# Antibody Fv designs against sulfur carrier protein ThiS

The target is sulfur carrier protein ThiS from Bacillota: MIVNGKEKKQETPISLTEFLTREGYDGQRVAVEKNGEIIPRAKHPDIQLSDIDTLEIVHFVGGG

The starting Fv, with heavy and light chains each numbered sequentially: VH: QITLKESGPTLVKPTQTLTLTCTFSGFSFNTPLLEMSWIRQPPGKALEWLASISSSDSKLNNPSLKSRLTVTKDTSKNQVVLTMTNMDPVDTATYYCARDVLNLKRRERDYIWGQGTLVTVSS VL: DIQMTQSPSSLSTSVGDRVTITCRASQDVFNLVAWYQQKPGKAPKLLIYAADRLASGVASRFSGSGSGTDFTFTISSLQPEDVATYFCQQDLYEPETFGQGTKLEIK

Backbone model:
Amino acid sequence: MIVNGKEKKQETPISLTEFLTREGYDGQRVAVEKNGEIIPRAKHPDIQLSDIDTLEIVHFVGGG
Amino acid sequence: QITLKESGPTLVKPTQTLTLTCTFSGFSFNTPLLEMSWIRQPPGKALEWLASISSSDSKLNNPSLKSRLTVTKDTSKNQVVLTMTNMDPVDTATYYCARDVLNLKRRERDYIWGQGTLVTVSS
Amino acid sequence: DIQMTQSPSSLSTSVGDRVTITCRASQDVFNLVAWYQQKPGKAPKLLIYAADRLASGVASRFSGSGSGTDFTFTISSLQPEDVATYFCQQDLYEPETFGQGTKLEIK
């Protein structure tokens, strides 16, 4: 799996929400692009990741 | 054919709890990347998202209303239920149920709304 | 909350004219903007999603463009059946939020 341009081995499928938590991202403050598609945050728990996926994760620093 | 129908009381008094049911047909909660949502529209005003529930039972509530909102599903009855506590005249609106399905492989989104039900909150 | 600001609030024009409606997000929403058509007494209908993708069964005279914070919805040649209120939505972040709408009428 490629994450922000770097290889990250993922031997078993994992949900996007679990992946973000494991890697220390605040899931409420990131935008995620999977294989060229921006994923609505409401869909994160239902997205499965595998070792062939490419992710771009952008940390959002916004005001309320 | 996909259908969604909102049902429940059309008139409630201030402080009462509103319970609305969305009954749907033509699909099930087994649909990949399905999200069922409740949205309301006060007369002459913008749409406001209330709550969503996914096929994996992930639930989201609008933060400004979250203490008042409960969303649940009954997969055997093809129903999504919204409960909203402590109703106020400002909550008078048309309440919609909506089906949002995303297909990432095809790069397609299918977003279908019910006809809506008007709920008036008045003493 | 991410605010979606539409312009204009209303528009009156002639059949066959090009219609342009804009939507500005208060924060970067990437391309996760949708456009809806709502006729009086009816549910909203999705026309455009992901800023520029036409929903299934929607006429090709409807289009969208933009990314980040500035988005445009276009009707290339207005038809009588296009009289409605149009609004944008972002669904990148919770709460998903909607524009106030643009009421479109025929002169």
């Amino acid at each position: 799996m490629i994450v922000n341009g770097k290889e990250k081995k993922q031997e078993t499928p994992i949900s996007l929400t679990e992946f973000l938590t494991r890697e220390g991202y605040d899931g409420q403050r990131v935008a995620v692009e999977k294989n060229g598609e921006i994923i609505p945050r409401a869909k994160h728990p239902d997205i499965q990741l595998s070792d062939i996926d490419t992710l771009e994760i952008v940390h959002f620093v916004g005001g309320g | 054919q996909i259908t969604l129908k909102e049902s429940g009381p059309t008139l409630v008094k201030p402080t009462q709890t509103l319970t609305l049911t969305c009954t749907f047909s033509g699909f099930s909660f087994n649909t990949p990347l399905l999200e069922m949502s409740w949205i309301r529209q006060p007369p002459g005003k913008a749409l406001e998202w209330l709550a969503s529930i996914s096929s994996s039972d992930s639930k989201l509530n609008n933060p400004s209303l979250k203490s008042r909102l409960t969303v649940t599903k009954d997969t055997s009855k093809n129903q999504v239920v919204l409960t909203m506590t402590n109703m106020d005249p400002v909550d008078t609106a048309t309440y919609y149920c909506a089906r949002d399905v995303l297909n990432l492989k095809r790069r397609e989104r299918d977003y279908i709304w019910g006809q809506g039900t008007l709920v008036t909150v008045s003493s | 909350d991410i605010q979606m600001t539409q312009s204009p609030s209303s528009l009156s024009t002639s059949v066959g004219d090009r219609v342009t409606i804009t939507c500005r997000a208060s924060q970067d929403v990437f391309n996760l903007v949708a456009w809806y058509q709502q006729k009086p007494g009816k549910a909203p209908k999705l026309l455009i999603y992901a800023a520029d993708r036409l929903a299934s069964g929607v006429a090709s005279r409807f289009s969208g463009s933009g990314s980040g914070t500035d988005f445009t919805f276009t009707i290339s040649s207005l038809q009588p059946e296009d009289v409605a209120t149009y609004f944008c939505q972002q669904d990148l972040y919770e709460p998903e939020t909607f524009g106030q709408g643009t009421k479109l009428e025929i002169k």

All structures and changes in binding described here are computed predictions, not laboratory measurements.

## The heavy loops around target K43

What does heavy L33G, in CDR-H1, do to the starting design?

Prediction: The design performs about the same in silico, so the start remains the baseline. Heavy L33 rests against target D46 and I47 and makes a backbone hydrogen bond to target K43. Glycine gives up the packing but keeps the hydrogen bond, which needs no side chain. The leucine's packing therefore seems dispensable.

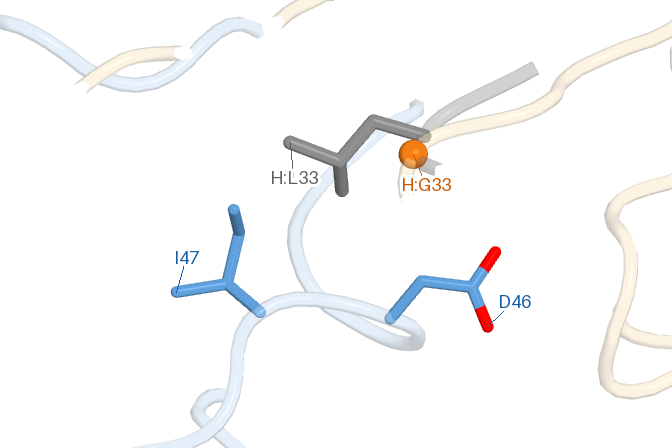
Heavy L33G is shown beside target D46 and I47, with the old side chain in gray, the new residue in orange and target residues in blue. Dashes in these pictures mark polar contacts in a single prediction; the text follows the consensus of the predictions, so the two can differ.

How does heavy L102I, in CDR-H3, compare?

Prediction: It underperforms in silico, and leucine stays. Heavy L102 lies against target P40 and K43, whereas the model cannot place the isoleucine design with confidence. The two residues are equal in size, but isoleucine branches next to the backbone, which may suit this loop poorly.

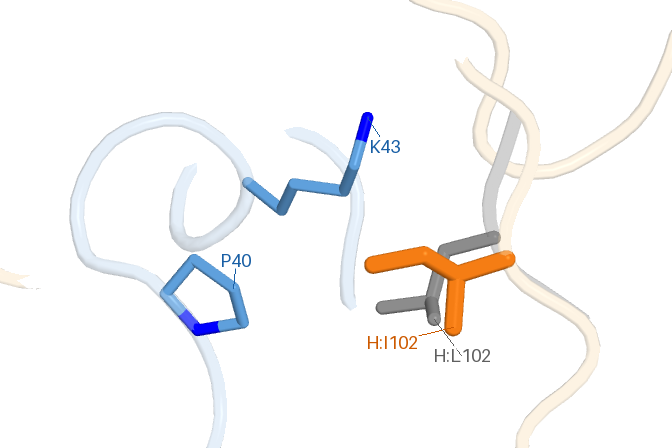
Heavy L102I is shown with target P40 and K43.

## CDR-L3 against target R41 and F60

What follows from light Y93V?

Prediction: By the model, this design is far more likely to bind, and it becomes the baseline. The tyrosine touches only target F60, while valine reaches target R41, F60 and G62. Light L92 also gains contact with target F60, although light F30 loses target V58. A compact hydrophobic side chain probably lets CDR-L3 settle against these target loops more closely than a bulky ring allows.

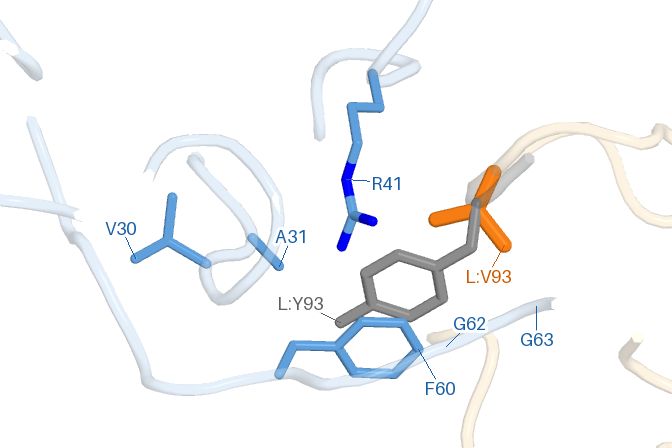
Light Y93V is shown with target V30, A31, R41, F60, G62 and G63.

How does the neighboring edit, light L92S, fare?

Prediction: The design underperforms by a wide margin in silico and is set aside. Light L92 forms a backbone-to-backbone hydrogen bond with target R41 and leans on target F60. With serine, no reliable pose emerges. Serine could in principle make the same backbone bond, so the leucine's hydrophobic bulk may be what holds that bond in position.

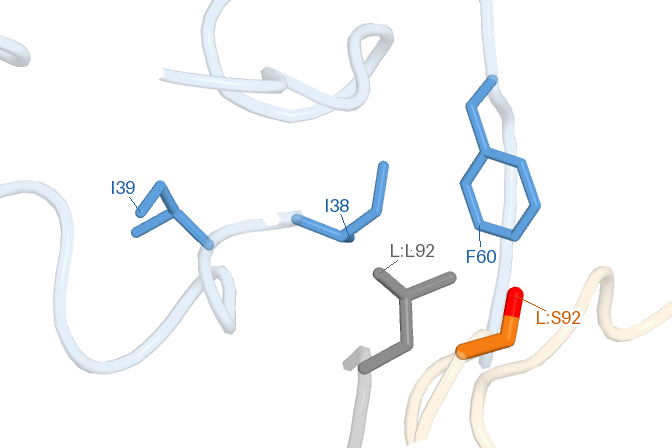
Light L92S, laid onto the baseline's pose, is shown with target I38, I39 and F60.

## CDR-H1 and CDR-H2 along the target's helical patch

What does heavy L33G do now that the baseline carries light V93?

Prediction: It again makes little difference in silico, and the baseline keeps leucine. Packing against target D46 and I47 disappears while the backbone hydrogen bond to target K43 survives. Heavy E35 gains a salt bridge with target K43, and heavy S56 a backbone hydrogen bond to target D46. These may offset the loss, though the edit is also tolerated without them in the starting design.

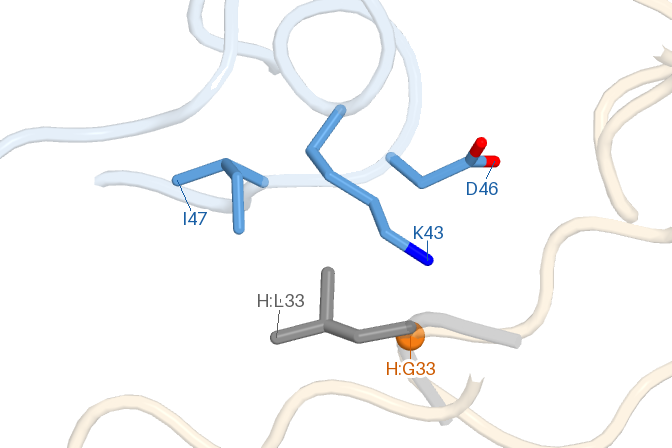
Heavy L33G is shown with target K43, D46 and I47.

What is the effect of heavy S54H, in CDR-H2?

Prediction: Binding becomes far less likely, by the model, so serine stays. Heavy S54 hydrogen-bonds to target D46. Histidine keeps such a bond, adds another to the backbone of target A42, and presses against target A42, K43 and D46. However, the pose shifts, and heavy L102 loses its hold on target P40 and K43. The ring appears to win local contacts by displacing the binder, at a cost elsewhere in the interface.

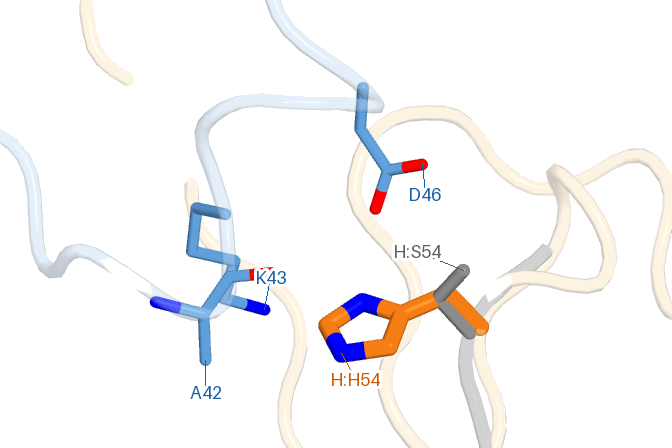
Heavy S54H is shown with target A42, K43 and D46.

Where does heavy L60M, also in CDR-H2, rank?

Prediction: It is level with the baseline in silico and is not carried forward. Leucine and methionine both rest on target A42. That small methyl side chain seems equally well served by either hydrophobic partner.

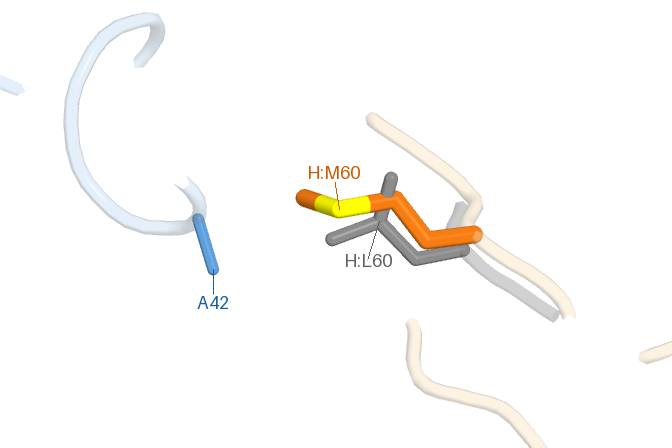
Heavy L60M is shown with target A42.

## Light and heavy residues facing target R41 to K43

What happens with light L92E, in CDR-L3?

Prediction: The model rates this design far less likely to bind, and the baseline stands. Leucine supplies the backbone bond to target R41 and the contact with target F60, while glutamate leaves the pose uncertain. A charge is costly to bury beside a phenyl ring. Since both a small polar residue and a longer charged one do poorly, this position probably needs hydrophobic character.

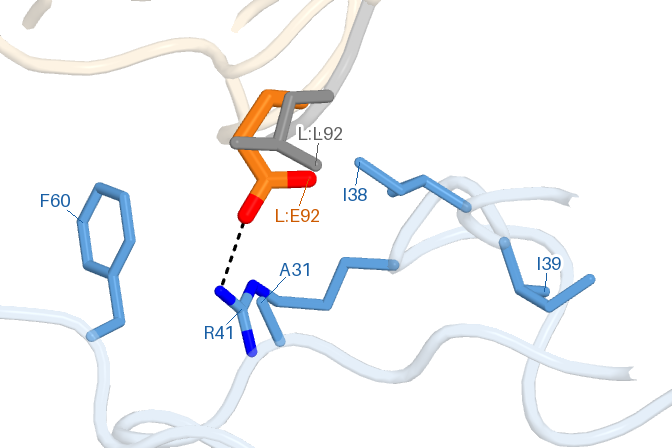
Light L92E is shown with target A31, I38, I39, R41 and F60.

How does the design respond to heavy E35Q, in CDR-H1?

Prediction: It outperforms the baseline in silico and replaces it, carrying light Y93V + heavy E35Q. The glutamate only grazes target A42 and K43, whereas glutamine hydrogen-bonds to the backbone of target A42. An amide can donate a hydrogen bond, which a carboxylate cannot, and it is less costly to shield from water. Either the new bond or the removal of charge could account for the gain.

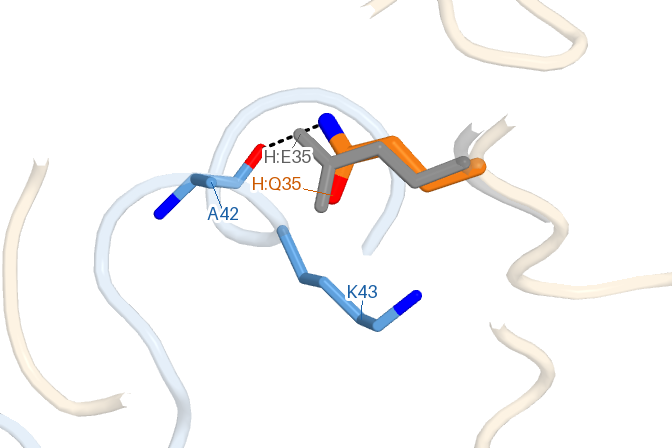
Heavy E35Q is shown with target A42 and K43.

## CDR-H1 at the periphery

Does heavy S28P change the picture?

Prediction: By the model, binding is about as likely as before, and the edit is not kept. Neither serine nor proline makes a lasting contact with the target. Proline restricts the backbone, but the loop apparently accommodates it without benefit or harm.

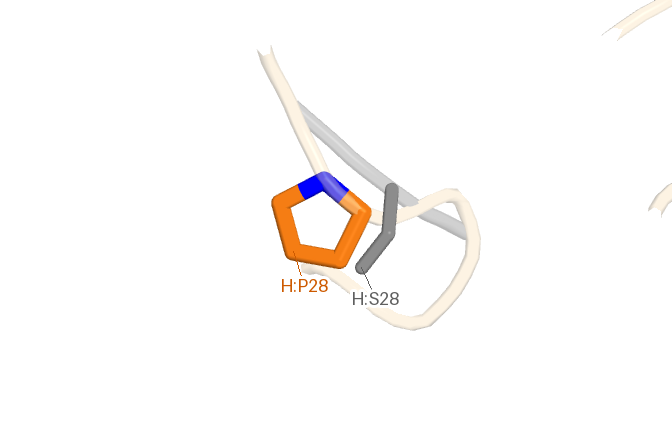
Heavy S28P is shown with no target residue close enough to be drawn.

## The light loops around target A31 and F60

What comes of light F30V, in CDR-L1?

Prediction: This design greatly underperforms in silico, so phenylalanine is retained. In the baseline, light F30 spans target A31, I38 and F60. Valine still touches target I38 and F60 but no longer reaches A31. Light D28 picks up target F60, while light D1 loses its backbone bond to target G63 and light Q27 loses its contacts with target V61 and G62. The likely reading is that valine is too small to cover this hydrophobic patch, though the changes at the target's tail could also contribute.

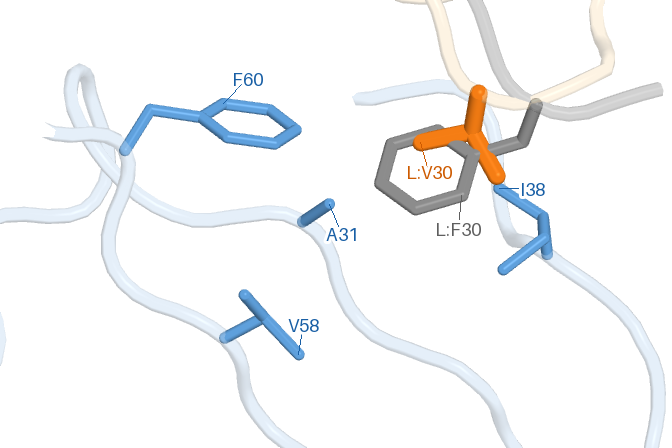
Light F30V is shown with target A31, I38, V58 and F60.

How does light V93I, in CDR-L3, measure up?

Prediction: The two designs are roughly tied in silico, and valine stays. Isoleucine meets target R41 and F60 just as valine does, suggesting that either branched aliphatic residue fits. Light E94 gains a salt bridge with target R41, while light D1 and Q27 lose hydrogen bonds to the backbone of the target's tail. Those bonds go without evident penalty, which points to the missing ring as the larger problem in light F30V.

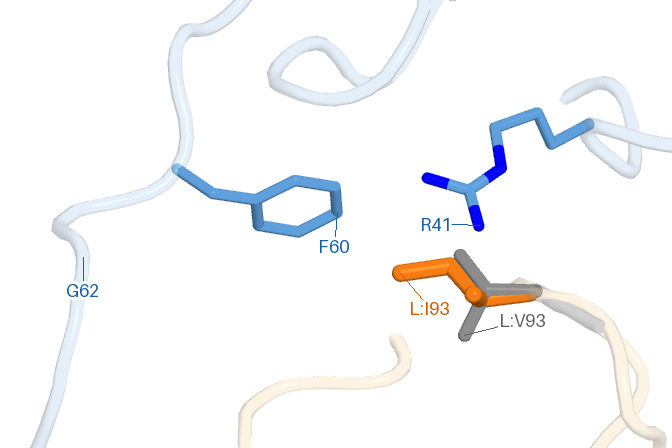
Light V93I is shown with target R41, F60 and G62.

## CDR-H3 and CDR-L3 around target P40 and K43

What does the model make of heavy L102H?

Prediction: It finds the design about as likely to bind as the baseline, which is unchanged. Heavy L102 lies along target K43, and histidine keeps that contact while adding a hydrogen bond to it. Light E94 gains a salt bridge with target R41, and light D1 and Q27 lose contacts with the target's tail. Histidine, like leucine, is unbranched at its first side-chain carbon. Its acceptance where isoleucine underperforms suggests that shape matters more here than hydrophobicity.

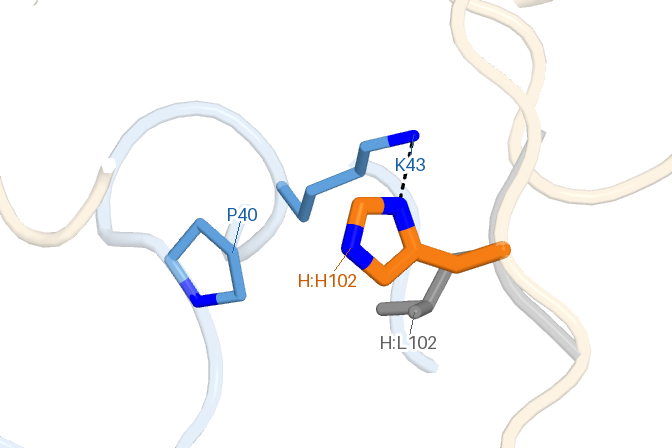
Heavy L102H is shown with target P40 and K43.

What is the result of light D91Y?

Prediction: The design outperforms in silico, and the edit joins the baseline. Both aspartate and tyrosine touch target P40, while light D1 and Q27 lose hydrogen bonds to target G63 and V61, respectively. The contacts alone do not explain the gain. Aromatic rings often stack well on proline, so tyrosine may make a better contact with the same partner, and removing a charge from that nonpolar surface may also help.

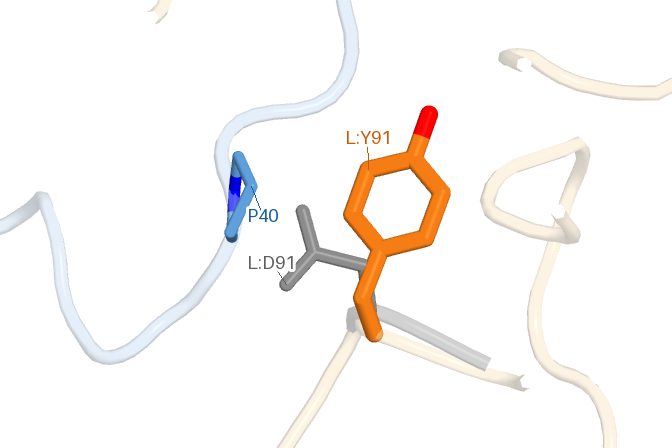
Light D91Y is shown with target P40.

How does heavy V101Q perform?

Prediction: It matches the baseline in silico and is left out. Valine only brushes target K43, and glutamine has no consistent target contact. Nearby, heavy Q35 gains a hydrogen bond and heavy D100 a salt bridge, both with target K43. Extra polar contacts to this lysine bring no clear predicted advantage.

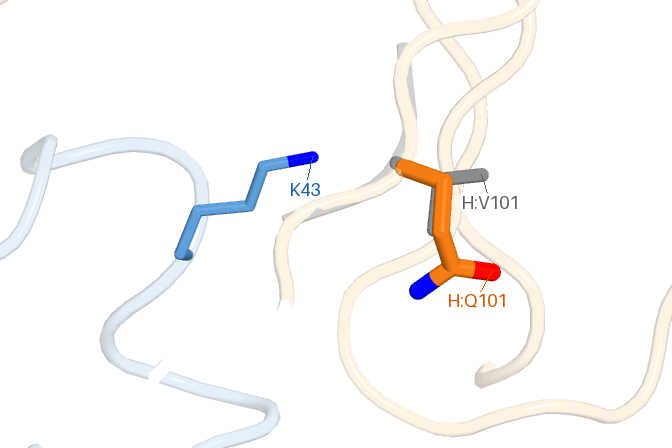
Heavy V101Q is shown with target K43.

## The heavy chain beside target P45 and A42

What does heavy S58A, in CDR-H2, do?

Prediction: The modelled likelihood of binding hardly moves, and serine remains. Both residues sit against target P45. The serine hydroxyl appears to add little, as expected for a contact that rests on packing against a nonpolar ring.

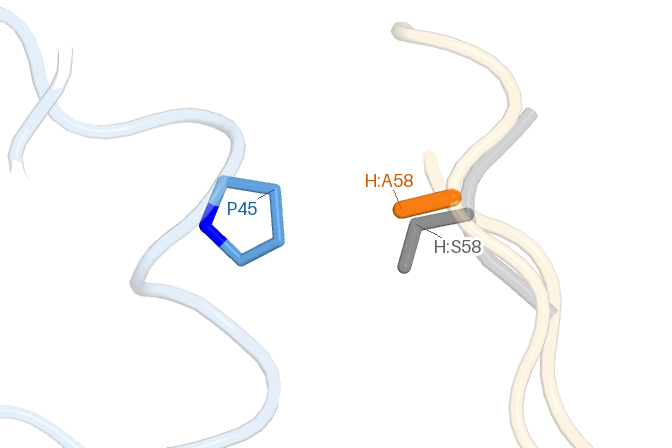
Heavy S58A is shown with target P45.

Where does heavy Q35I, in CDR-H1, leave the design?

Prediction: It is on a par with the baseline in silico, so glutamine is kept. In this baseline, heavy Q35 simply rests against target A42. Isoleucine touches target A42 and K43, and heavy D100 gains a salt bridge with that lysine. Because isoleucine has no side-chain hydrogen bond to offer, the gain from heavy E35Q probably owes more to removing the negative charge than to the amide's bond.

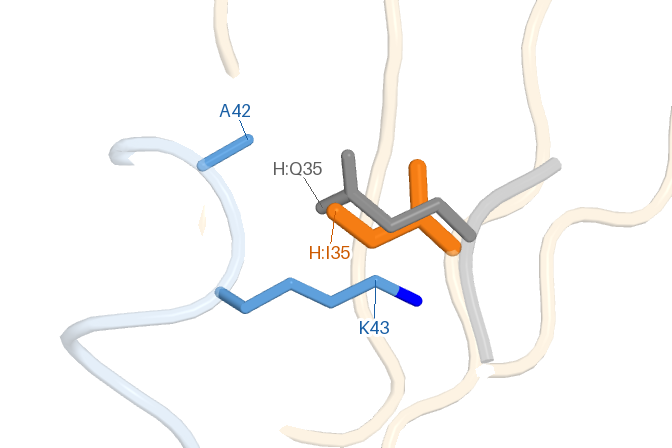
Heavy Q35I is shown with target A42 and K43.

## The whole interface

The best design in the series carries heavy E35Q + light D91Y + light Y93V. It far outperforms the start in silico, and its interface is predicted with confidence.

Its sequence is: VH: QITLKESGPTLVKPTQTLTLTCTFSGFSFNTPLLQMSWIRQPPGKALEWLASISSSDSKLNNPSLKSRLTVTKDTSKNQVVLTMTNMDPVDTATYYCARDVLNLKRRERDYIWGQGTLVTVSS VL: DIQMTQSPSSLSTSVGDRVTITCRASQDVFNLVAWYQQKPGKAPKLLIYAADRLASGVASRFSGSGSGTDFTFTISSLQPEDVATYFCQQYLVEPETFGQGTKLEIK

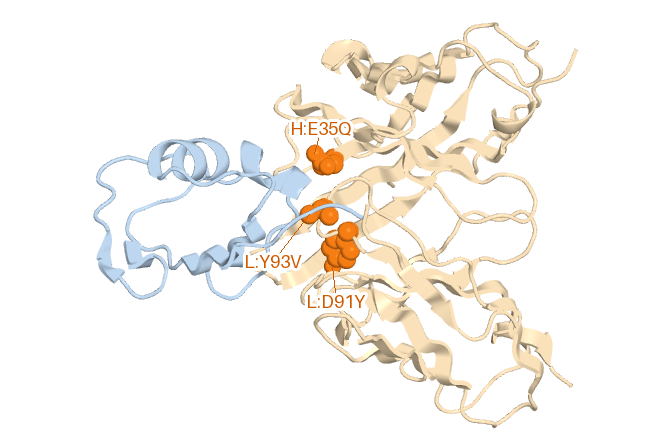
The whole final complex is shown with the target in pale blue, the binder in pale orange and the side chains that differ from the start as orange spheres.

On the light chain, the predictions favor hydrophobic cover for target A31, I38, P40 and F60. That means a large ring at light 30, tyrosine over aspartate at light 91, and a compact valine or isoleucine at light 93. Leucine is favored at light 92, where the backbone pairs with target R41.

On the heavy chain, they favor a close fit along target A42 to D46: an uncharged residue at heavy 35, a small hydrogen-bonding serine at heavy 54, and leucine or histidine at heavy 102 against target K43. Heavy 28, 33, 58, 60 and 101 tolerate the edits tried. Heavy R107 and light R53 form modelled salt bridges with target E37, although no edit tests their importance.

The predictions argue against serine or glutamate at light 92, shrinking light 30 to valine, and isoleucine at heavy 102. They also disfavor the acidic residues at heavy 35 and light 91, and the bulky rings tried at light 93 and heavy 54, even where a ring adds contacts of its own.